# Designing a minibinder against a bacterial integrase catalytic domain-containing protein

The target is a bacterial protein containing an integrase catalytic domain; the sequence shown may be only one domain of it.

Target sequence: MQRLMRVMGLEAIYPKPHLSRPGVHHPIYPYLLRGLIITHPDQVWAADITYIRLHRGWLYLVAIMDWFSRYVLAWETSITMETGFCLAALEKACVASAPGIFNTDQGSQFTSYAFTDRLKGKRINISMDGRGRCMDNIFTERLWRSLKYEEIYIRDYQCVSEGRRGIDYYFNFYNHERPHQSLDYMTPAEVYFQRSDARVEENDAHISLSSKTRNFRSQGVT

Starting binder, 63 residues: MEFFIDIIKQAIPFLIYLAEQFKKHGPDNPAFLKEMRRKTKKFVRYLKHRIRPVSEYERRKRR

The two are predicted to dock like this:
Amino acid sequence: MQRLMRVMGLEAIYPKPHLSRPGVHHPIYPYLLRGLIITHPDQVWAADITYIRLHRGWLYLVAIMDWFSRYVLAWETSITMETGFCLAALEKACVASAPGIFNTDQGSQFTSYAFTDRLKGKRINISMDGRGRCMDNIFTERLWRSLKYEEIYIRDYQCVSEGRRGIDYYFNFYNHERPHQSLDYMTPAEVYFQRSDARVEENDAHISLSSKTRNFRSQGVT
Amino acid sequence: MEFFIDIIKQAIPFLIYLAEQFKKHGPDNPAFLKEMRRKTKKFVRYLKHRIRPVSEYERRKRR
């Protein structure tokens, strides 16, 4: 049973309630994405939290993703389930841009006044999933599956610092080197930054004084 | 043996994608060919990443 749960990538913290239970005293915001067609970057961002089991203990991970491009804008880890690491991720994600809509589940980290007031202060529309049991966020679910099968389950992290370094490496790989079938085999970064493929590489060669050093734009591990 | 199956499962959709792209655009467009070569190079890189174990030395160097 433990092996199956680990393969599925949905390990609950022993014996804690799962994140779908909202904070009792926090307002719930309406779901804004019904019938919405997502057509560009920074239209909808989503945040979600997952659990990563270490040899001893666990590590909480929050990620903020642009839904159009699958680009992971920010992530943070914590050994405690608090709003603070979610706020840190939000601030990091918002350094260069902001979404029109920010979607989350009803977890207490996302319904807290600390988090929702920060979104309002940035003039971001707040959207929250209902308490449905079928599907909350297919793109975030796929992100967690990719992280766990391609990195976490293979590397078997022993401690928090090793886990944090591996997660940092993987999200940079995910953003810049991992092609996605649903993105016409482009990377999330290529879609998010709307970069031209062959023409940008030709222009980069023109700008670079040496063609042998031009692999900077494909610096992902190619 | 499991990693070979995983490679095949990832590669088949990409090969179908390439076939469909060549059917749509044909081989006469130099910009299209350059784009397909670029995507193939990244895809091969991704497949190598999926099967290559990350040593502790390499993991520490990448922090």
């Amino acid at each position: 049973m433990q092996r199956l749960m680990r393969v599925m990538g949905l390990e609950a913290i022993y014996p804690k309630p799962h994140l779908s239970r909202p904070g009792v005293h926090h307002p719930i915001y309406p779901y804004l994405l019904r019938g919405l067609i997502i057509t560009h970057p920074d239209q909808v961002w989503a945040a979600d939290i997952t659990y990563i089991r270490l040899h001893r203990g666990w590590l909480y991970l929050v990620a903020i993703m642009d839904w159009f491009s699958r680009y992971v804008l920010a992530w943070e880890t914590s050994i405690t389930m608090e709003t603070g690491f979610c706020l840190a991720a939000l601030e990091k994600a918002c350094v260069a841009s902001a979404p029109g809509i920010f979607n989350t589940d009803q977890g207490s980290q996302f319904t807290s006044y600390a988090f929702t007031d920060r979104l309002k202060g940035k003039r971001i529309n707040i959207s929250m999933d209902g308490r449905g049991r079928c599907m909350d966020n297919i793109f975030t679910e796929r992100l967690w599956r990719s992280l766990k099968y391609e990195e976490i389950y293979i590397r078997d992290y022993q401690c928090v610092s090793e886990g944090r370094r591996g997660i940092d490496y993987y999200f940079n790989f995910y953003n810049h080197e991992r092609p996605h079938q649903s993105l016409d085999y482009m990377t999330p970064a290529e879609v998010y930054f709307q970069r031209s493929d062959a023409r940008v590489e030709e222009n980069d060669a023109h700008i670079s004084l040496s063609s042998k050093t031009r692999n900077f734009r494909s610096q992902g591990v190619t | 043996m499991e990693f070979f199956i995983d490679i095949i499962k990832q590669a088949i959709p990409f090969l179908i994608y390439l076939a469909e792209q060549f059917k749509k655009h044909g081989p006469d467009n130099p910009a299209f060919l350059k784009e397909m070569r670029r995507k193939t190079k990244k895809f091969v890189r991704y497949l190598k990443h999926r099967i290559r174990p990350v040593s502790e030395y390499e993991r520490r160097k990448r922090r």

The site spans helices and loops toward the target's C-terminus, mixing aromatic and charged side chains, and the binder faces it with two helices. All structures and binding outcomes here are model predictions, and experiments might show otherwise.

Each trial makes substitutions in the template, the best design so far. In the prose, residues numbered above 63 belong to the target and the rest to the binder.

## Trial 1: K42V and R59A

The K42V/R59A variant is predicted to bind about as tightly as the template. On helix 2, K42 forms a salt bridge with target E190 and hydrogen-bonds to the H176 backbone. Valine can do neither, but rests against P179 as the binder repositions, which may compensate. Position 59 makes no lasting contact either way. Neither substitution is kept.

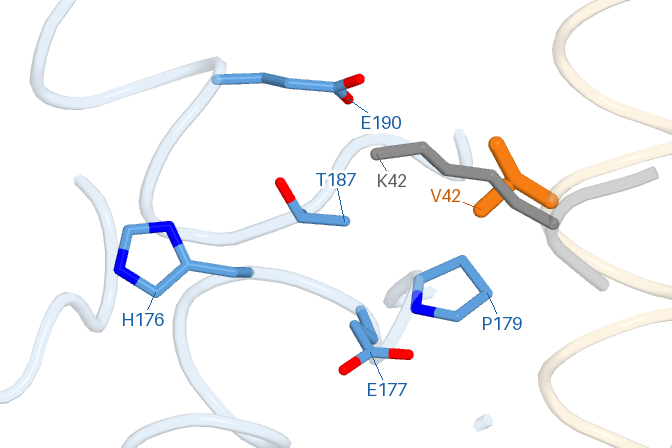
K42V near target H176, P179 and E190, with the old side chain gray, the new one orange and target residues blue. These views use one predicted model apiece and draw its polar contacts as dashes; a bond that most other predictions lack is treated as absent in the text.

## Trial 2: P13D and F32N

Given P13D and F32N, the variant is expected to surpass the template in binding. On helix 1, P13 has a backbone hydrogen bond to target Y185, whereas aspartate only grazes Q181 and Y185. Position 32, on helix 2, stays off the target. The binder resettles, bringing R50 against target E150. These contacts do not clearly explain the gain, and neither substitution can take sole credit. Both enter the template.

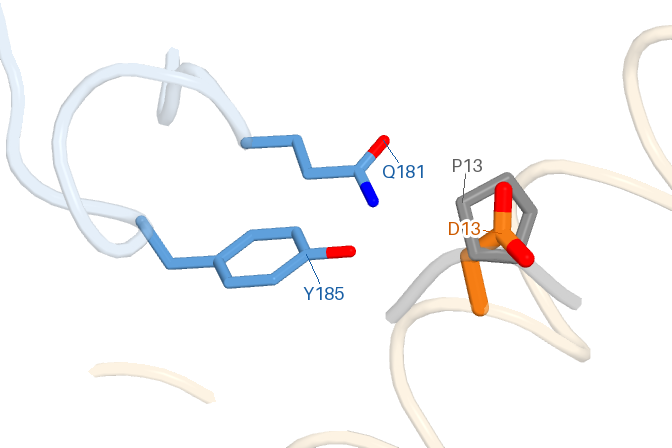
P13D beside target Q181 and Y185.

## Trial 3: L33R

When L33R is introduced, predicted binding holds roughly steady. Neither side chain at this helix 2 position engages the target. With a shift in placement, H49 gains a hydrogen bond to target Y169 while K42 loses its bond to the H176 backbone, possibly an even trade. L33 stays.

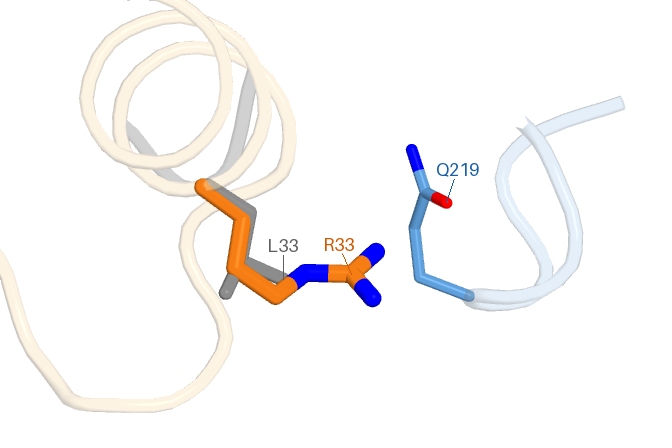
L33R near target Q219, with the old binder overlaid on the new pose.

## Trial 4: P53L

Modeling suggests that, with P53L, the binder gains affinity. Proline makes no lasting contact, but leucine lies against target I154 and R155. The binder moves, so that F3 meets target Y149 and R60 hydrogen-bonds to the I154 backbone, although K42 lets go of H176 and T187. Leucine probably helps by covering nonpolar surface, and perhaps by regularizing helix 2, since proline lacks the backbone NH a helix uses. P53L is carried forward.

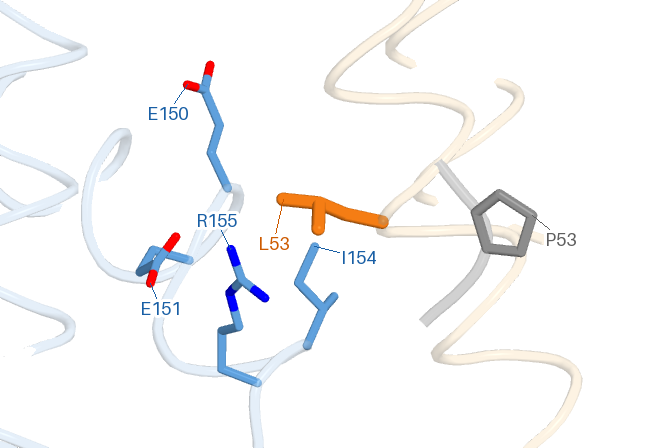
P53L near target I154 and R155, with the old binder superimposed on the new pose.

## Trial 5: E2K

Incorporating E2K is predicted to leave affinity about the same. At the start of helix 1, glutamate only brushes target Y149, and lysine has no persistent partner. Charge seems to matter little at this edge. The template keeps E2.

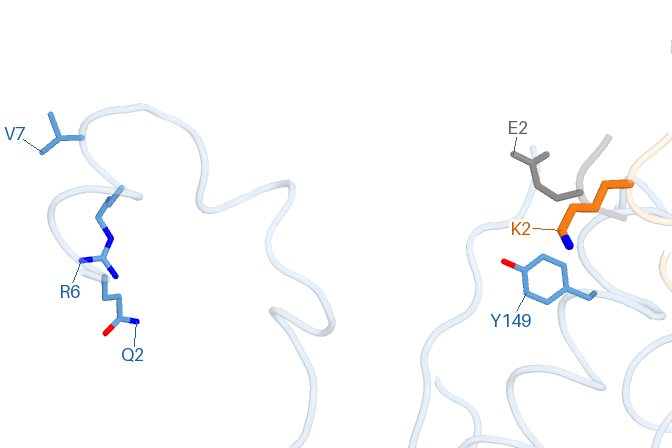
E2K near target Q2, R6, V7 and Y149.

## Trial 6: L18V and K42V

The modeled L18V/K42V variant binds about as tightly as the template. Position 18 remains off the interface. V42 gives up the salt bridge to target E190 but retains contact with P179, while L53 slips off I154. As in trial 1, the bridge looks dispensable when a nonpolar side chain meets P179. Neither substitution is adopted.

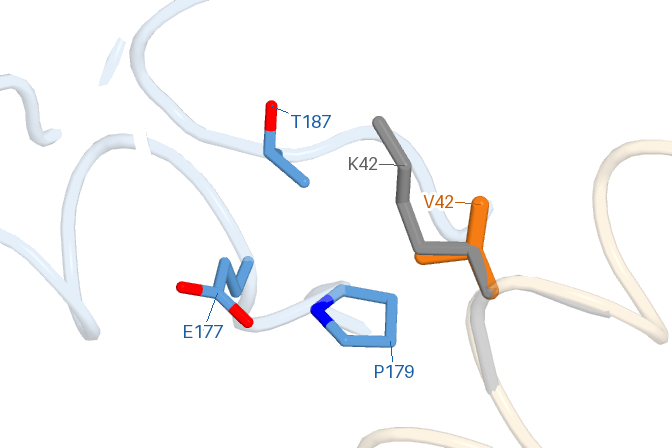
K42V near target E177, P179 and T187, with the old binder overlaid on the new pose.

## Trial 7: A11G and A31E

Given A11G and A31E, the variant is expected to roughly equal the template in binding. Neither position holds a contact with the target before or after. Glycine usually weakens a helix, but no net cost appears here. Both alanines remain.

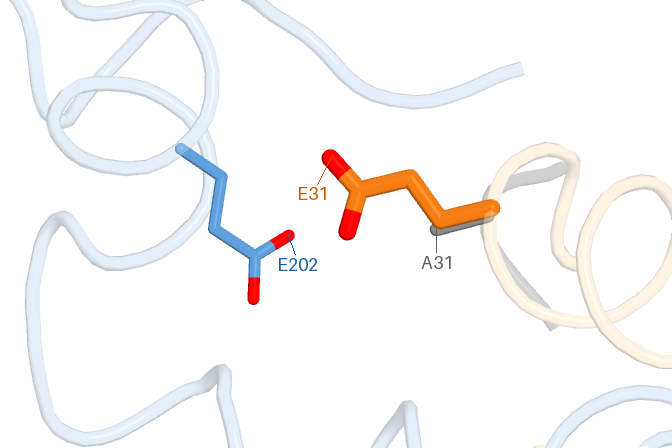
A31E near target E202.

## Trial 8: A31Q and K39Y

When A31Q and K39Y are introduced, predicted binding declines. On helix 2, K39 forms a salt bridge with target D184 and hydrogen-bonds to its backbone. Tyrosine only skims D184, Y185 and M186, and Y17 also loses a hydrogen bond to D184. Q31 adds just a faint touch on target N203. A looser hold on the D184 loop is the likelier cause, though the substitutions are not separated. Both are dropped.

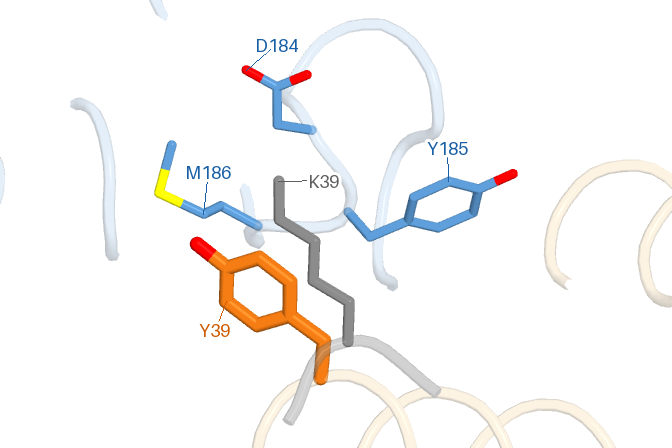
K39Y beside target D184, Y185 and M186.

## Trial 9: D13S and Y17F

Modeling suggests that, with D13S and Y17F, the binder retains its affinity. S13 restores a backbone hydrogen bond to target Y185. On helix 1, F17 lacks tyrosine's hydroxyl and its hydrogen bonds to D184, yet still lies against D184 and Y185. The K39 salt bridge to D184 and the Y46 bond to R178 also lapse. The ring may matter more than the hydroxyl, unless serine offsets a loss. The template is unchanged.

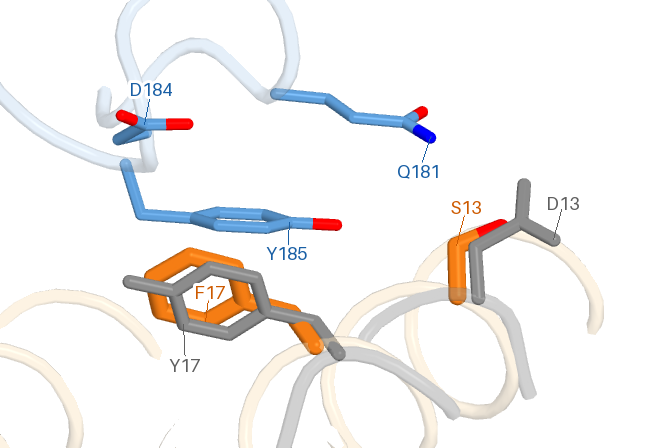
Y17F and D13S beside target Q181, D184 and Y185.

## Trial 10: K42N and Y57I

Incorporating K42N and Y57I is predicted to reduce affinity. Asparagine makes only glancing contact with target P179 and E190, offering neither lysine's charge nor valine's nonpolar surface. That could explain the decline. However, the smaller I57, though still against target I154, may cover it less well than tyrosine. Neither substitution is kept.

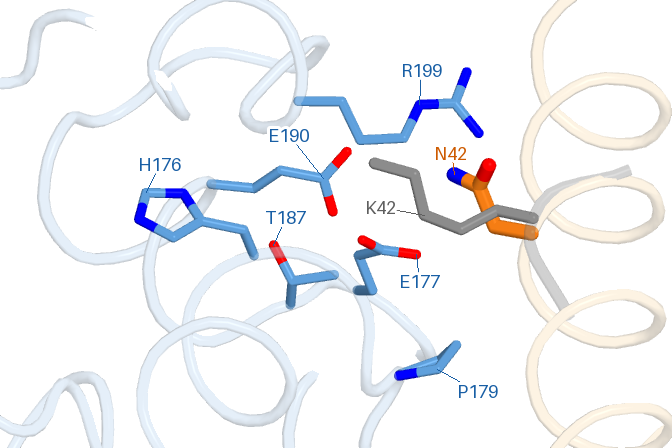
K42N near target P179, T187 and E190.

## Trial 11: D6E and D13G

The D6E/D13G variant is predicted to bind about as tightly as the template. Position 6 has no lasting contact in either form. Like serine, G13 makes a backbone hydrogen bond to target Y185, while Y17 and K39 each lose a polar link to D184, and Y46 one to R178. Position 13 apparently does not need aspartate's side chain. The template stands.

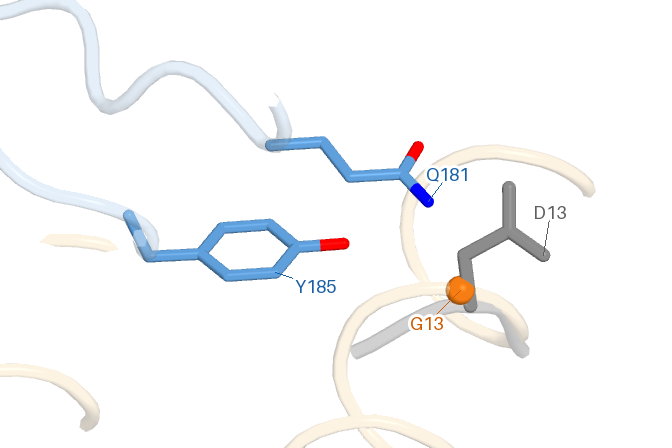
D13G beside target Q181 and Y185.

## Trial 12: Y17R

Given Y17R, the variant is expected to fall short of the template in binding. Arginine forms a salt bridge with target D184 and still touches Y185, but loses tyrosine's hydrogen bonds and close fit against D184. Since phenylalanine is tolerated in trial 9, the flat ring seems more valuable than a new charge pair. Y17 stays.

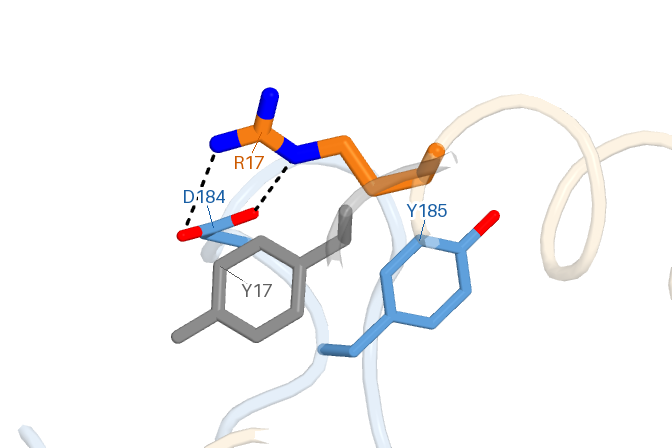
Y17R beside target D184 and Y185.

## Trial 13: F3Y and H25Y

When F3Y and H25Y are introduced, predicted binding improves. Y3 keeps phenylalanine's contacts with target Y149 and I154. At the far end of helix 1, H25 has no regular partner, whereas Y25 lies against target R199; aromatic rings often pair well with arginine. Q21 and N32 also gain hydrogen bonds to R199. This cluster plausibly explains the gain, although neither substitution is tried alone. Both join the template.

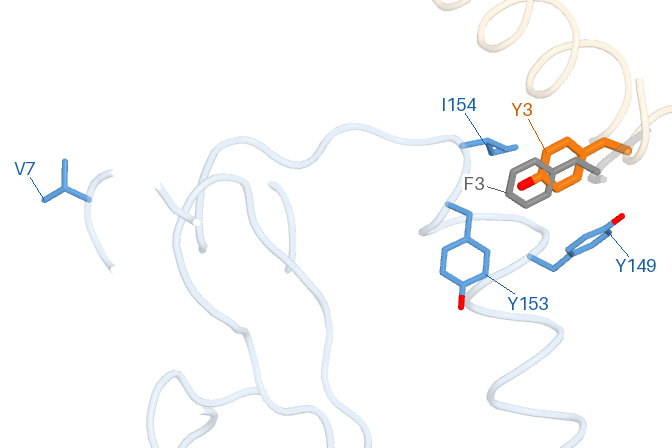
F3Y near target Y149, Y153 and I154.

## Trial 14: Y46F

Modeling suggests that, with Y46F, the binder keeps about the same affinity. On helix 2, phenylalanine occupies tyrosine's place against target E150, F173, R178 and P179, without the hydrogen bonds to E150 and R178. The salt bridges from K42 to E190 and R50 to E150 also disappear. Again, the ring's fit seems to count for more than its hydroxyl. Y46 remains.

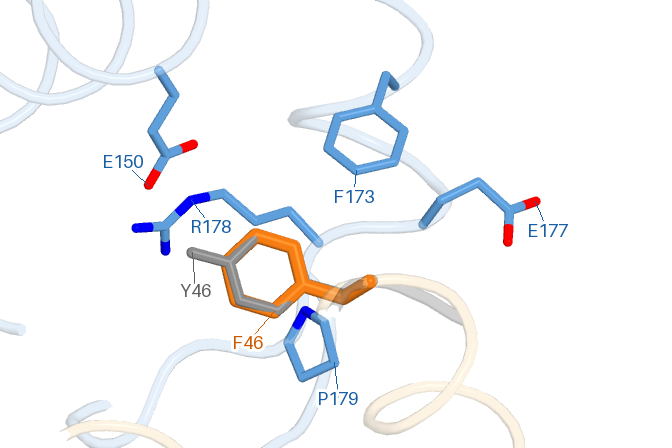
Y46F among target E150, F173, R178 and P179.

## Trial 15: E35Y

Incorporating E35Y is predicted to reduce affinity. On helix 2, E35 forms a salt bridge with target R195 and touches R199, despite lying near the like-charged D197. Tyrosine contacts D197 and R199 but cannot make the bridge, and R38 loses contact with R195. An acid appears to suit this arginine-flanked spot better than a ring. E35 stays.

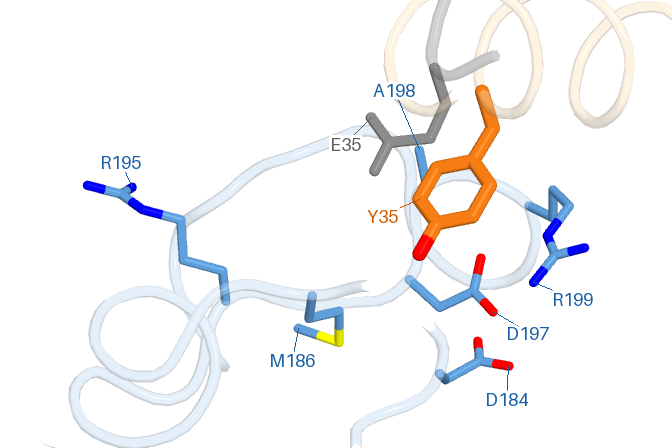
E35Y near target R195, D197 and R199.

## Trial 16: Y17R and F43I

The Y17R/F43I variant is predicted to bind far less tightly than the template. It has no reliable modeled placement, so its contacts cannot be read. In the template, Y17 lies against target D184 and Y185, and F43, on helix 2, against P179 and Y185. Removing both rings may undermine the hold on this loop. Y17R is already unfavorable alone, and F43I's share is not isolated. Both are dropped.

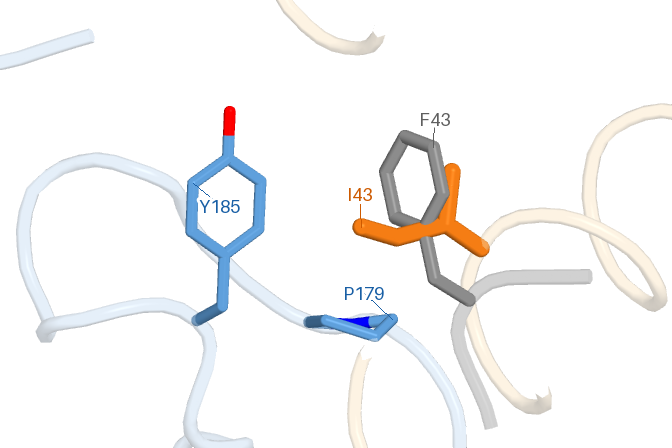
F43I near target P179 and Y185, with the variant overlaid on the earlier design's pose.

## Trial 17: P27A and P30E

Given P27A and P30E, the variant is expected to bind about as well as the template. Position 27 is in the connecting loop and position 30 early in helix 2. Neither engages the target before or after, which fits the outcome. Both prolines stay.

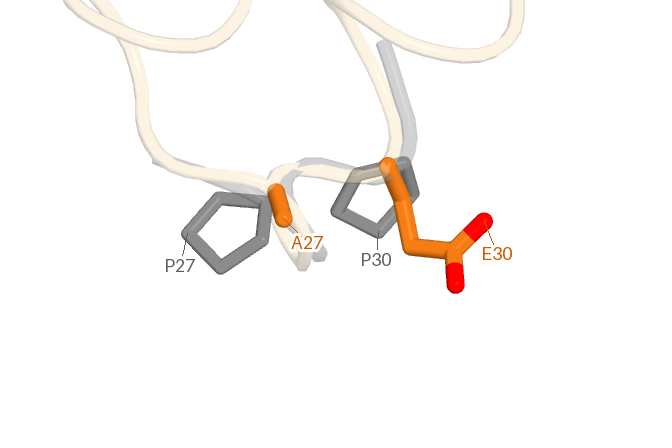
P27A and P30E, with no target residue close enough to draw.

## The final design

The best design is the trial 13 variant, carrying F3Y, P13D, H25Y, F32N and P53L. Its interface is modeled with confidence, and it is predicted to bind far better than the starting binder.

Final sequence: MEYFIDIIKQAIDFLIYLAEQFKKYGPDNPANLKEMRRKTKKFVRYLKHRIRLVSEYERRKRR

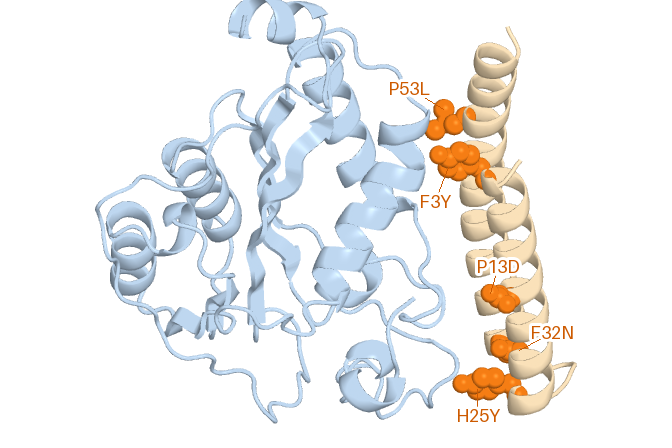
The final complex, with the target pale blue, the binder pale orange and side chains differing from the start as orange spheres.

## What this target wants from a binder

The predictions favor aromatic rings against the target's loop from P179 to Y185, supplied by binder F14, Y17, F43 and Y46. The hydroxyls at 17 and 46 appear optional. They also favor leucine at 53 over proline, joining Y3 and Y57 around target I154, and a design in which Y25, Q21 and N32 surround target R199.

Charge is favored selectively: glutamate at 35 for target R195, and probably lysine at 39 for D184. Position 42 accepts lysine or valine beside P179, while position 13 tolerates aspartate, serine or glycine.

The predictions argue against arginine at 17, especially with isoleucine at 43, and against tyrosine at 35. K39Y and the K42N/Y57I pair also warrant caution, though each substitution is seen only with a partner. Most changes away from the interface leave predicted binding much as it is.